A surface that mixes exposed hydrophobic side chains with carboxylates poses a double problem: a binder must cover the nonpolar area without stripping water from charges it cannot pair. The site considered here, on the YfcL protein of Gammaproteobacteria, was of this kind, with aromatic, aliphatic and acidic residues spread over helices and adjoining loops.

Target sequence: MTDFWTKTETLLREMEADEEYDLFAIGYVIPQVALAHQQFDDVADPAQTVRDYVAHCMTQDNIEQADQRLIQQVLDAALQ

Starting minibinder, 76 residues: MSKSEEIEELVEEMVEEFKEKNIGAFFAHAERLKGILSSEEDVELFKELFSEEAERLGDRRLYIAFRRFEKVILLR

This is the structural model for those sequences.
Amino acid sequence: MTDFWTKTETLLREMEADEEYDLFAIGYVIPQVALAHQQFDDVADPAQTVRDYVAHCMTQDNIEQADQRLIQQVLDAALQ
Amino acid sequence: MSKSEEIEELVEEMVEEFKEKNIGAFFAHAERLKGILSSEEDVELFKELFSEEAERLGDRRLYIAFRRFEKVILLR
């Protein structure tokens, strides 16, 4: 399945060139998608898997609420 | 150039590429790093240099994002 992961990673790289998106938020999401890809192969709903994984990572990294909102903006654009 | 010097150069370039939003070069250099980190000594040197160079970003938010790429580079 070609596919969600390749499409999402490509879109994120295109989004980083776009000044509309915060550099921190893009730089945070890109590696998490790659890590999720390696950990959660062949799942029924990979977009939701990415959202859940990033939420978990944000808790582990103690990301402030304002930054969480910026990260969520990136996820909403890249995943939908 | 020695492998340790190559690792150091690549990490230094990646910090600048991250700051400049030079995505193509950043990922190209990340792939080169993945290919040359063959021993545990190489990996430990990379980890030390990567975190040291991340400090040069001077921004806690960028530091956190940059440091997450460490795990990606160490995949395989």
């Amino acid at each position: 399945m070609t596919d969600f992961w390749t499409k999402t990673e490509t879109l994120l790289r295109e989004m980083e060139a776009d000044e509309e998106y915060d550099l921190f938020a893009i730089g945070y999401v890109i590696p998490q998608v790659a890590l999720a890809h390696q950990q959660f192969d062949d799942v029924a709903d990979p977009a939701q898997t990415v959202r859940d994984y990033v939420a978990h990572c944000m808790t582990q990294d103690n990301i402030e609420q304002a930054d969480q909102r910026l990260i969520q903006q990136v996820l909403d654009a890249a995943l939908q | 150039m020695s492998k340790s010097e190559e690792i150091e150069e690549l990490v230094e370039e990646m910090v600048e590429e991250f700051k400049e939003k030079n995505i193509g070069a950043f990922f190209a250099h990340a792939e080169r790093l993945k290919g040359i980190l063959s021993s545990e000594e190489d990996v430990e040197l990379f980890k030390e240099l990567f975190s040291e160079e991340a400090e040069r970003l001077g921004d806690r938010r960028l530091y956190i994002a940059f440091r997450r790429f460490e795990k990606v580079i160490l995949l395989r």

Nothing was measured in the laboratory; the structures and all changes in binding were computational predictions.

The starting binder met the target mainly through helix 4, with further contacts from helix 2 and from loop residues. A script chose the mutations, and each design was built from, and compared with, the best design up to that point, called the template.

## Design 1: R61M/F69V

Both mutations lay in binder helix 4. Arg61 had formed salt bridges with target Asp22 and Asp67 while resting against Phe24, and binder Phe69 had covered target Ile30 and Pro31. The pair was predicted to diminish binding. No reliable bound arrangement emerged. Lost charge pairing and a smaller hydrophobic side chain were both plausible causes, but could not be separated.

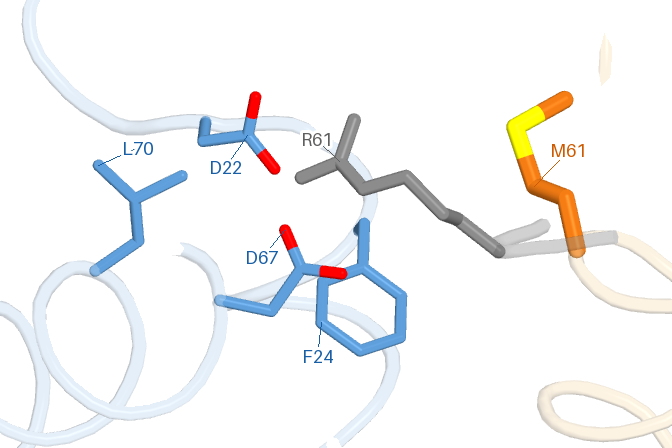
R61M laid onto the template's pose near target Asp22, Phe24 and Asp67, with the old side chain gray, the new one orange and target residues blue. The close-ups each come from a single predicted structure, whose polar contacts are dashed; the text goes by what most predictions agree on, which may be fewer bonds.

## Design 2: R76L

R76L replaced the binder's last residue, a loop arginine that only grazed target Gln38. Predicted binding was essentially unchanged, and the starting design remained the template. The leucine's contacts could not be assigned with confidence, although a neutral result was consistent with so peripheral a position.

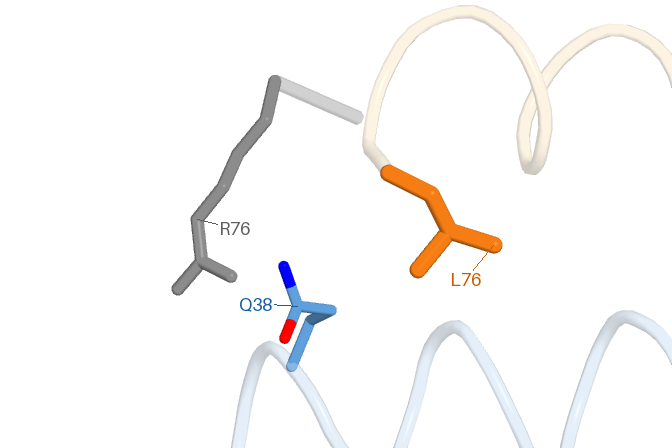
R76L laid onto the template's pose beside target Gln38.

## Design 3: R60E/R68M

Of these helix 4 arginines, Arg60 had merely brushed target Glu64, whereas Arg68 had lain against target Tyr28, Pro31, Gln32 and Cys57 and paired with Asp61. This design was expected to be a weaker binder, and its placement was uncertain. Methionine could not keep the salt bridge, and glutamate added negative charge near an acidic surface; either may have contributed.

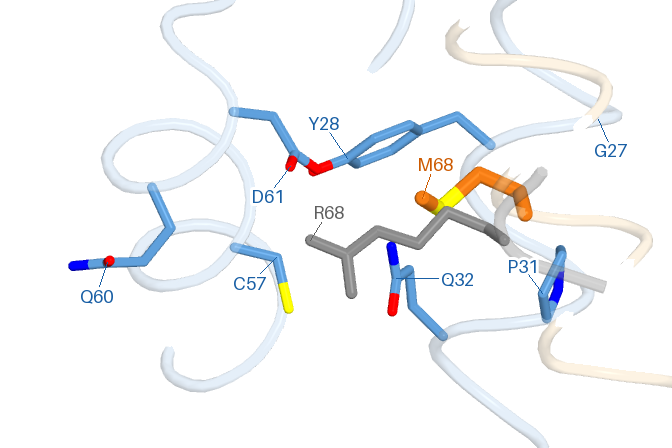
R68M among target Tyr28, Pro31, Gln32, Cys57 and Asp61.

## Design 4: G24N/L75I

Gly24, in binder helix 2, had made no persistent contact, while Leu75, in the terminal loop, had met target Leu35 and Gln38. G24N/L75I was predicted to boost binding and became the template. Ile75 kept the same partners, Asn24 found no steady one, and binder Ala65 gained contact with target Tyr28. A subtle adjustment of helix 4 may have helped, but neither mutation could be credited alone.

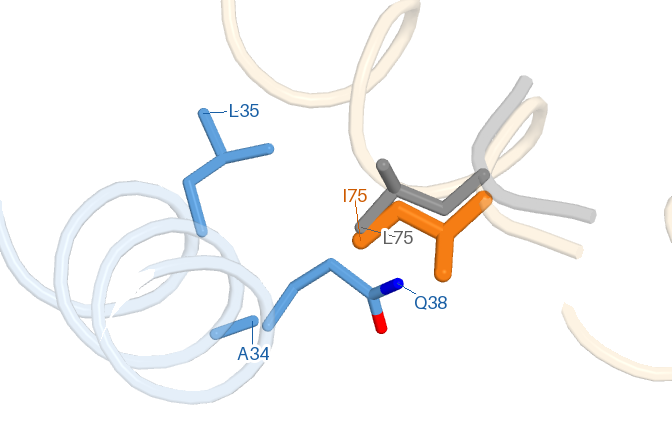
L75I beside target Ala34, Leu35 and Gln38.

## Design 5: I23P

I23P placed proline in binder helix 2, where isoleucine had leaned on target Glu16. Predicted binding was greatly reduced, and the complex could not be modelled with confidence. Proline has a constrained backbone and no amide hydrogen, so it may have disturbed the helix as well as removing the isoleucine's packing.

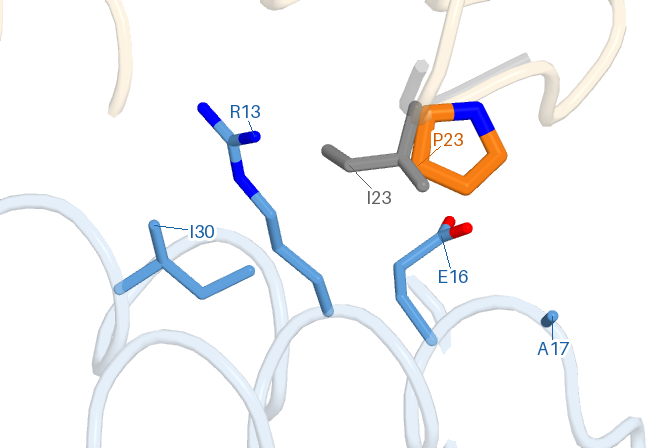
I23P laid onto the template's pose near target Arg13, Glu16, Ala17 and Ile30.

## Design 6: R61Q/A65M

In helix 4, Arg61 had bridged target Asp22 and Asp67, and binder Ala65 had sat against target Phe24, Gly27 and Tyr28. Changing them to glutamine and methionine was predicted to be deleterious. The new contacts were unresolved. Glutamine lacked the charge for salt bridges, and methionine may have been too long for the space, but their effects were confounded.

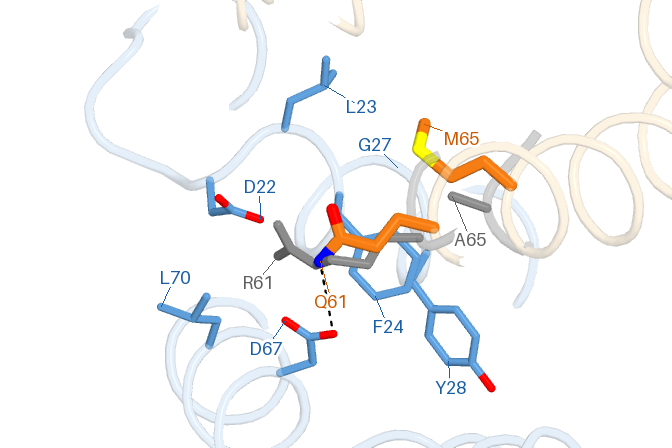
R61Q/A65M near target Asp22, Phe24, Gly27, Tyr28 and Asp67.

## Design 7: F18Q/L62Q

Glutamine replaced Phe18 of binder helix 1, which had touched target Gly27, and Leu62 of helix 4, which had contacted target Leu23 and Phe24. Predicted binding was reduced, with no dependable pose. Polar amides probably suited this nonpolar patch poorly, and might also have loosened packing between the binder's own helices.

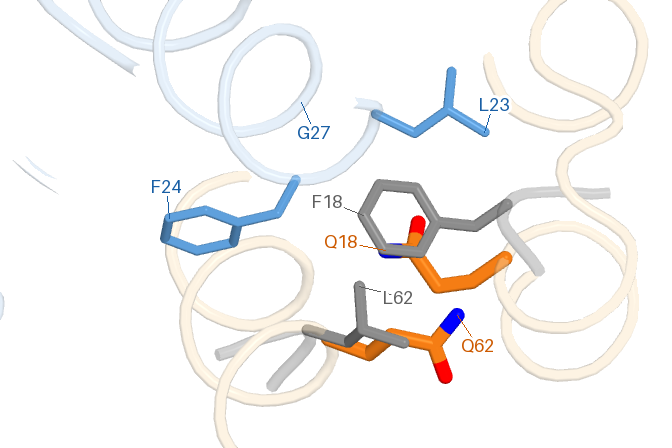
F18Q/L62Q beside target Leu23, Phe24 and Gly27.

## Design 8: I64V

I64V trimmed one carbon from a helix 4 side chain that had reached target Tyr28, Asp61 and Ile63. The result was expected to be a weaker binder. Although its geometry remained uncertain, valine preserved both hydrophobicity and branching, which suggested that the extra reach of isoleucine mattered.

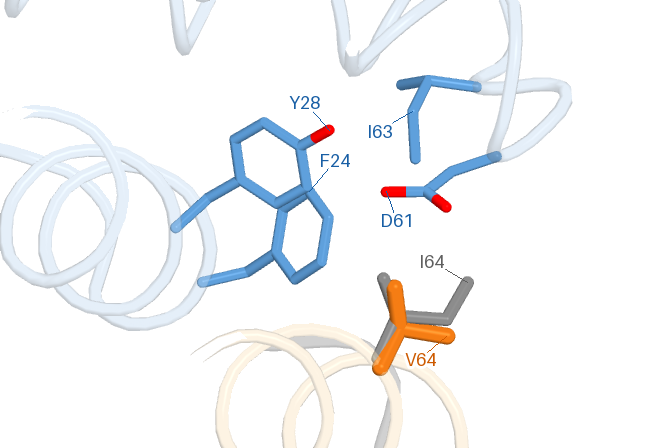
I64V among target Phe24, Tyr28, Asp61 and Ile63.

## Design 9: A65G

A65G removed the helix 4 methyl group that had faced target Phe24, Gly27 and Tyr28. This was predicted to diminish binding sharply, and no convincing complex was obtained. A glycine opposite the target's own glycine probably left a void, and its flexibility may also have destabilized the binder helix.

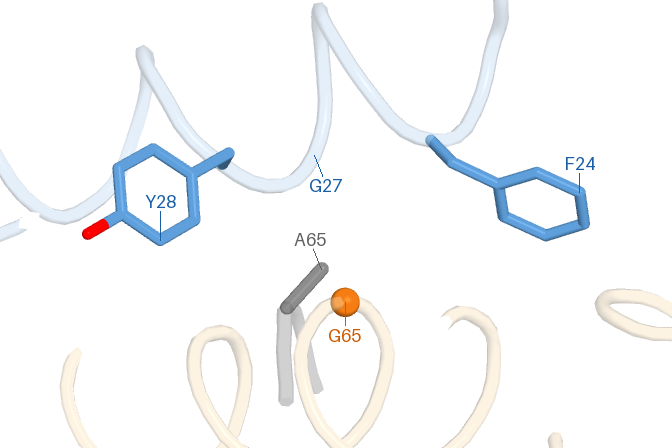
A65G opposite target Phe24, Gly27 and Tyr28.

## Design 10: R68I

In the template, Arg68 extended from helix 4 along target Pro31, Gln32 and Cys57 to a salt bridge with Asp61. Isoleucine here was predicted to be strongly deleterious. Its contacts could not be established, but a short, branched hydrocarbon seemed unlikely to span this surface and offered the aspartate no polar partner.

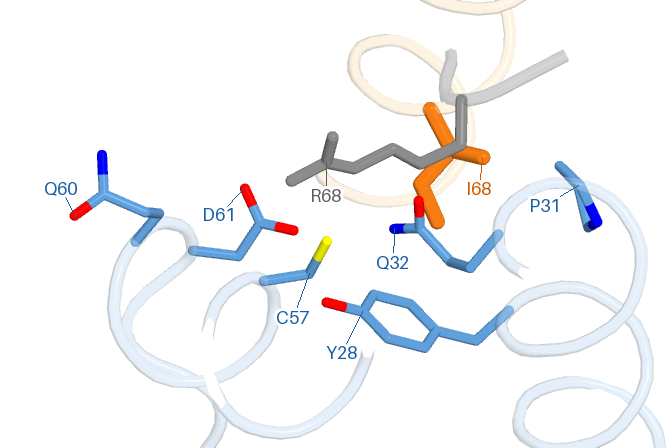
R68I among target Pro31, Gln32, Cys57 and Asp61.

## Design 11: A65V

A65V enlarged the helix 4 alanine that lay against target Phe24, Gly27 and Tyr28. Predicted binding was greatly improved, and this design became the template.

Val65 contacted target Phe24 and Gly27, and the binder shifted. Its Phe18 now met target Leu23 and Phe24, and its Ile23 also reached Leu23. Binder Lys21 and Leu62 left that leucine, and binder Phe27 left target Arg13. Valine plausibly filled the space over the target glycine better than alanine or glycine, while remaining more compact than methionine, although the wider rearrangement may have supplied part of the gain.

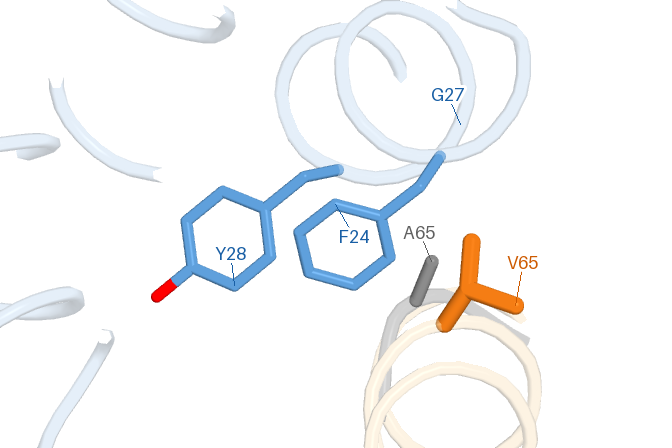
A65V opposite target Phe24, Gly27 and Tyr28.

## Design 12: D42A/R60K

Asp42, in binder helix 3, had no stable target partner. Arg60 of helix 4, in the shifted pose, hydrogen-bonded to the backbone of target Asp61 and Asn62. D42A/R60K was expected to be a much weaker binder.

Lys60 only skimmed target Asn62, and binder Ala42 remained unengaged. Binder Arg67 lost its salt bridge to target Asp61, and binder Phe27 its contact with target Gly27, although binder Arg68 and Lys71 gained target Pro31 and Leu35, respectively. Lysine apparently preserved the charge without reproducing arginine's hydrogen bonds, but an effect of D42A on the fold could not be excluded.

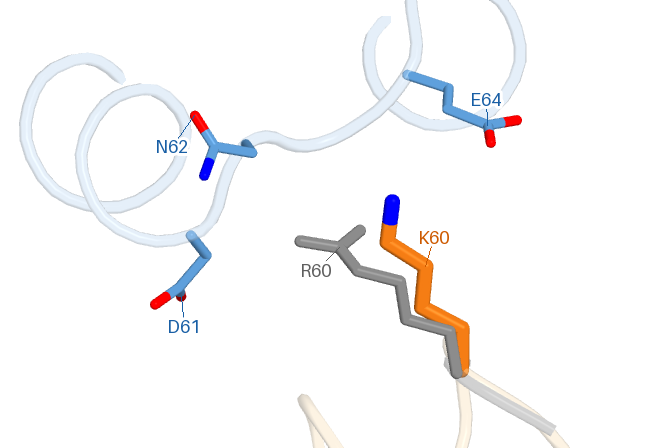
R60K beside target Asp61, Asn62 and Glu64.

## Design 13: N24A/R68W

Asn24 of helix 2 had lightly touched target Glu16 and Ala17. Arg68 of helix 4 had packed against target Tyr28, Gln32 and Cys57, with a hydrogen bond to Gln32 and a salt bridge to Asp61. The double mutation was predicted to be beneficial and was carried forward as the template.

Trp68 retained those packing partners, extended over target Pro31, Leu35 and Asp61, and hydrogen-bonded to the aspartate. Binder Glu31 also gained a salt bridge with target Arg13. The indole offered a broad surface together with a hydrogen-bond donor, which methionine and isoleucine had lacked. Alanine may also have stabilized helix 2, so the gain belonged to the pair.

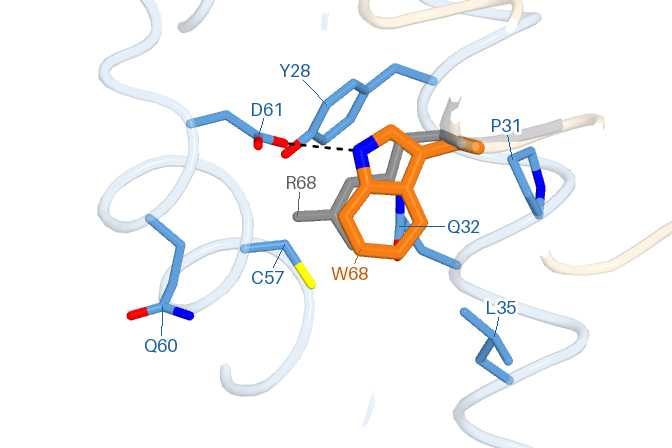
R68W among target Tyr28, Pro31, Gln32, Leu35, Cys57 and Asp61.

## Design 14: F69H

F69H changed a helix 4 phenylalanine that by now made no steady contact with the target. Predicted binding was severely reduced. Yet His69 touched target Gly27 and Pro31, and binder Val72 and Ile75 gained target Ala34 and Leu35, respectively. The contacts did not explain the result. Possibly the polar imidazole was costly to bury, or phenylalanine supported the binder's own core.

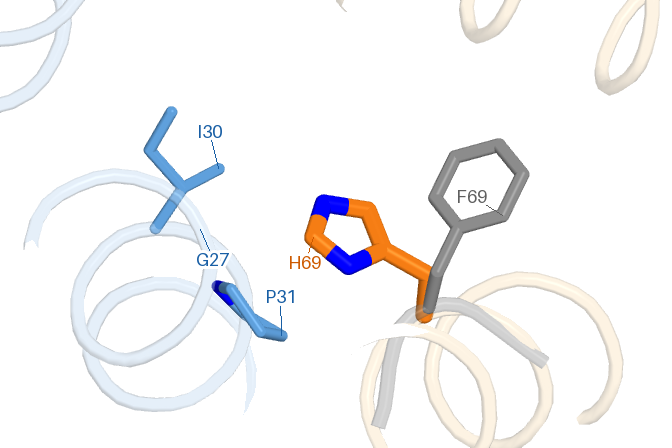
F69H near target Gly27, Ile30 and Pro31.

## Design 15: I23V/R60F

Ile23 of helix 2 had rested on target Glu16 and Leu23, while Arg60 of helix 4 had hydrogen-bonded to the backbone of target Asp61. Together, I23V and R60F were predicted to diminish binding markedly. Val23 kept only target Leu23, and Phe60 made glancing contact with target Asp61, Asn62 and Ile63, although binder Ile64 gained packing against Asp61. Reduced helix 2 packing and the missing hydrogen bond were both reasonable explanations.

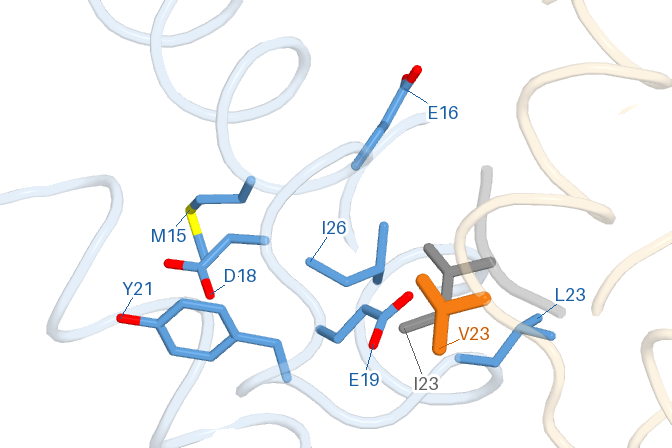
I23V near target Glu16, Leu23 and Ile26.

## Design 16: A24N/F69H

Asparagine returned to helix 2, where Ala24 had scarcely reached target Glu16, and histidine replaced Phe69 of helix 4, which lacked a steady target partner. A far weaker binder was expected. Asn24 grazed target Glu16 and Ala17, and the contacts gained in design 14 reappeared. Binder Ile64 also met target Asp61, while binder Arg61 lost its packing against target Asp67. Given its effect alone, F69H was probably sufficient to explain the decline.

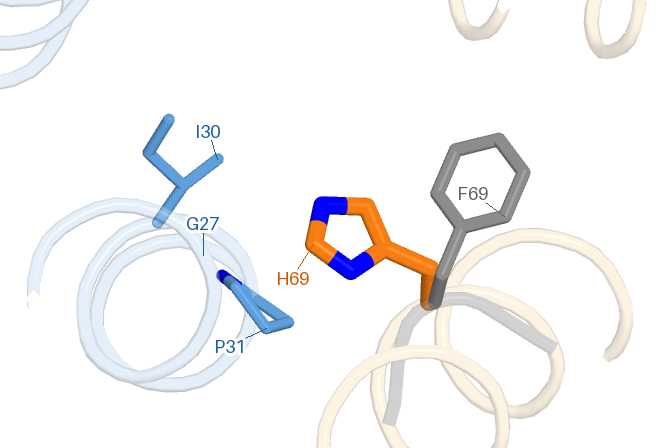
F69H, within A24N/F69H, near target Gly27, Ile30 and Pro31.

## Design 17: A28D/W68P

Ala28 of helix 2 had no lasting target contact, whereas Trp68 of helix 4 spanned target Tyr28, Pro31, Gln32, Leu35, Cys57 and Asp61. A28D/W68P was predicted to be highly deleterious, and the binder could not be placed reliably. Proline removed the indole and probably distorted helix 4, while the added carboxylate may have carried its own cost.

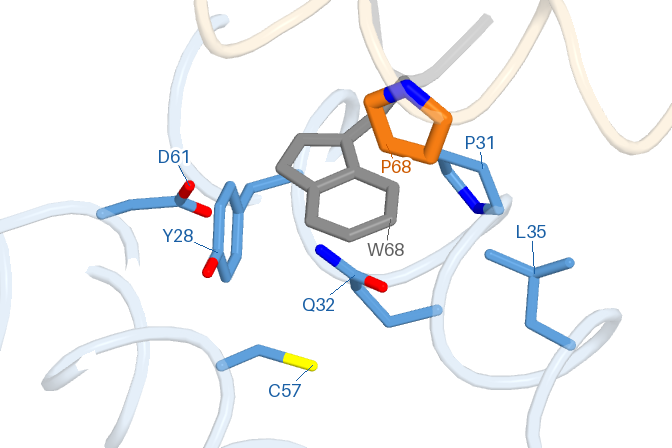
W68P among target Tyr28, Pro31, Gln32, Leu35, Cys57 and Asp61.

## Design 18: A24N/I75A

These mutations altered Ala24 of helix 2, in marginal contact with target Glu16, and Ile75 of the terminal loop, which lay against target Gln38. Predicted binding was substantially reduced, leaving no trustworthy pose. Shortening the isoleucine may have released this end of the interface, although the contribution of A24N was not isolated.

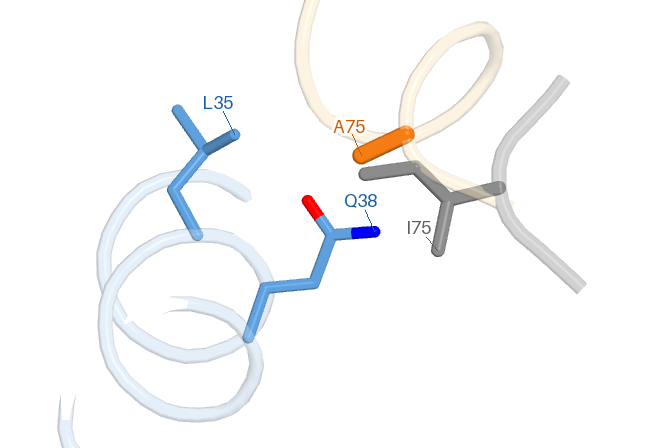
I75A laid onto the template's pose beside target Leu35 and Gln38.

## Design 19: E17Q/F27L

Glu17 of binder helix 1 had only brushed target Leu23, while Phe27 of helix 2 had covered target Glu16, Ile26, Gly27 and Ile30. E17Q/F27L was predicted to diminish binding greatly. The new contacts were indeterminate. Leucine probably could not replace the broad aromatic ring, but loss of the glutamate's charge may also have mattered.

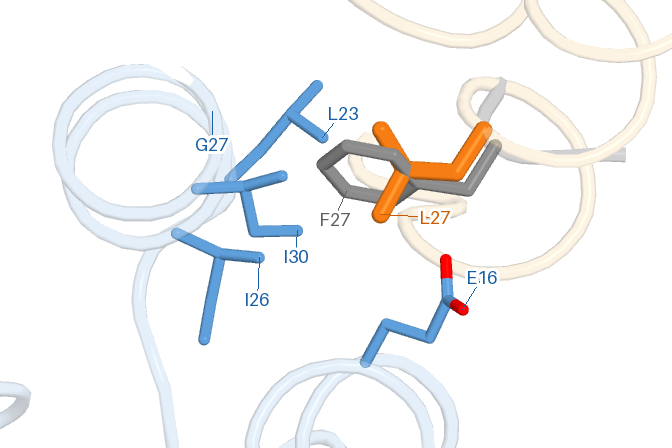
F27L among target Glu16, Leu23, Ile26, Gly27 and Ile30.

## The final design and the preferences of the site

Design 13 was the best overall. It carried G24A/A65V/R68W/L75I relative to the start, had a confidently modelled interface, and was expected to be a much stronger binder than the starting design.

Final sequence: MSKSEEIEELVEEMVEEFKEKNIAAFFAHAERLKGILSSEEDVELFKELFSEEAERLGDRRLYIVFRWFEKVILIR

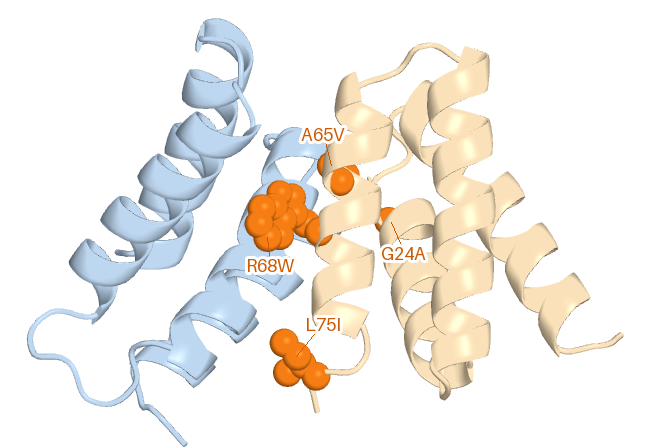
The final complex, with the target pale blue, the binder pale orange and side chains that differ from the start as orange spheres.

The predictions favored an interface centered on binder helix 4. The clearest preference was for a compact hydrophobic residue, valine, at position 65 over target Phe24 and Gly27. Position 64 favored the reach of isoleucine, and position 68 a large side chain able both to pack and to donate a hydrogen bond to target Asp61, with tryptophan in the best design. Binder Phe18, Ile23, Phe26 and Phe27 covered the nonpolar stretch from target Leu23 to Ile30, while binder Val72 and Ile75 continued toward target Leu35 and Gln38.

Around this center, the favored design met target Asp22, Asp61 and Asp67 with binder Lys21, Arg61 and Arg67. Its Arg60 engaged the target backbone, and its Glu31 paired with target Arg13. Evidence for keeping binder positions 18, 27, 60, 61 and 75 rested on paired mutations and was therefore less certain. The predictions disfavored proline in the contacting helices, glycine at position 65, isoleucine at 68, shortened hydrophobic side chains and histidine in place of Phe69, where additional contacts accompanied much weaker predicted binding.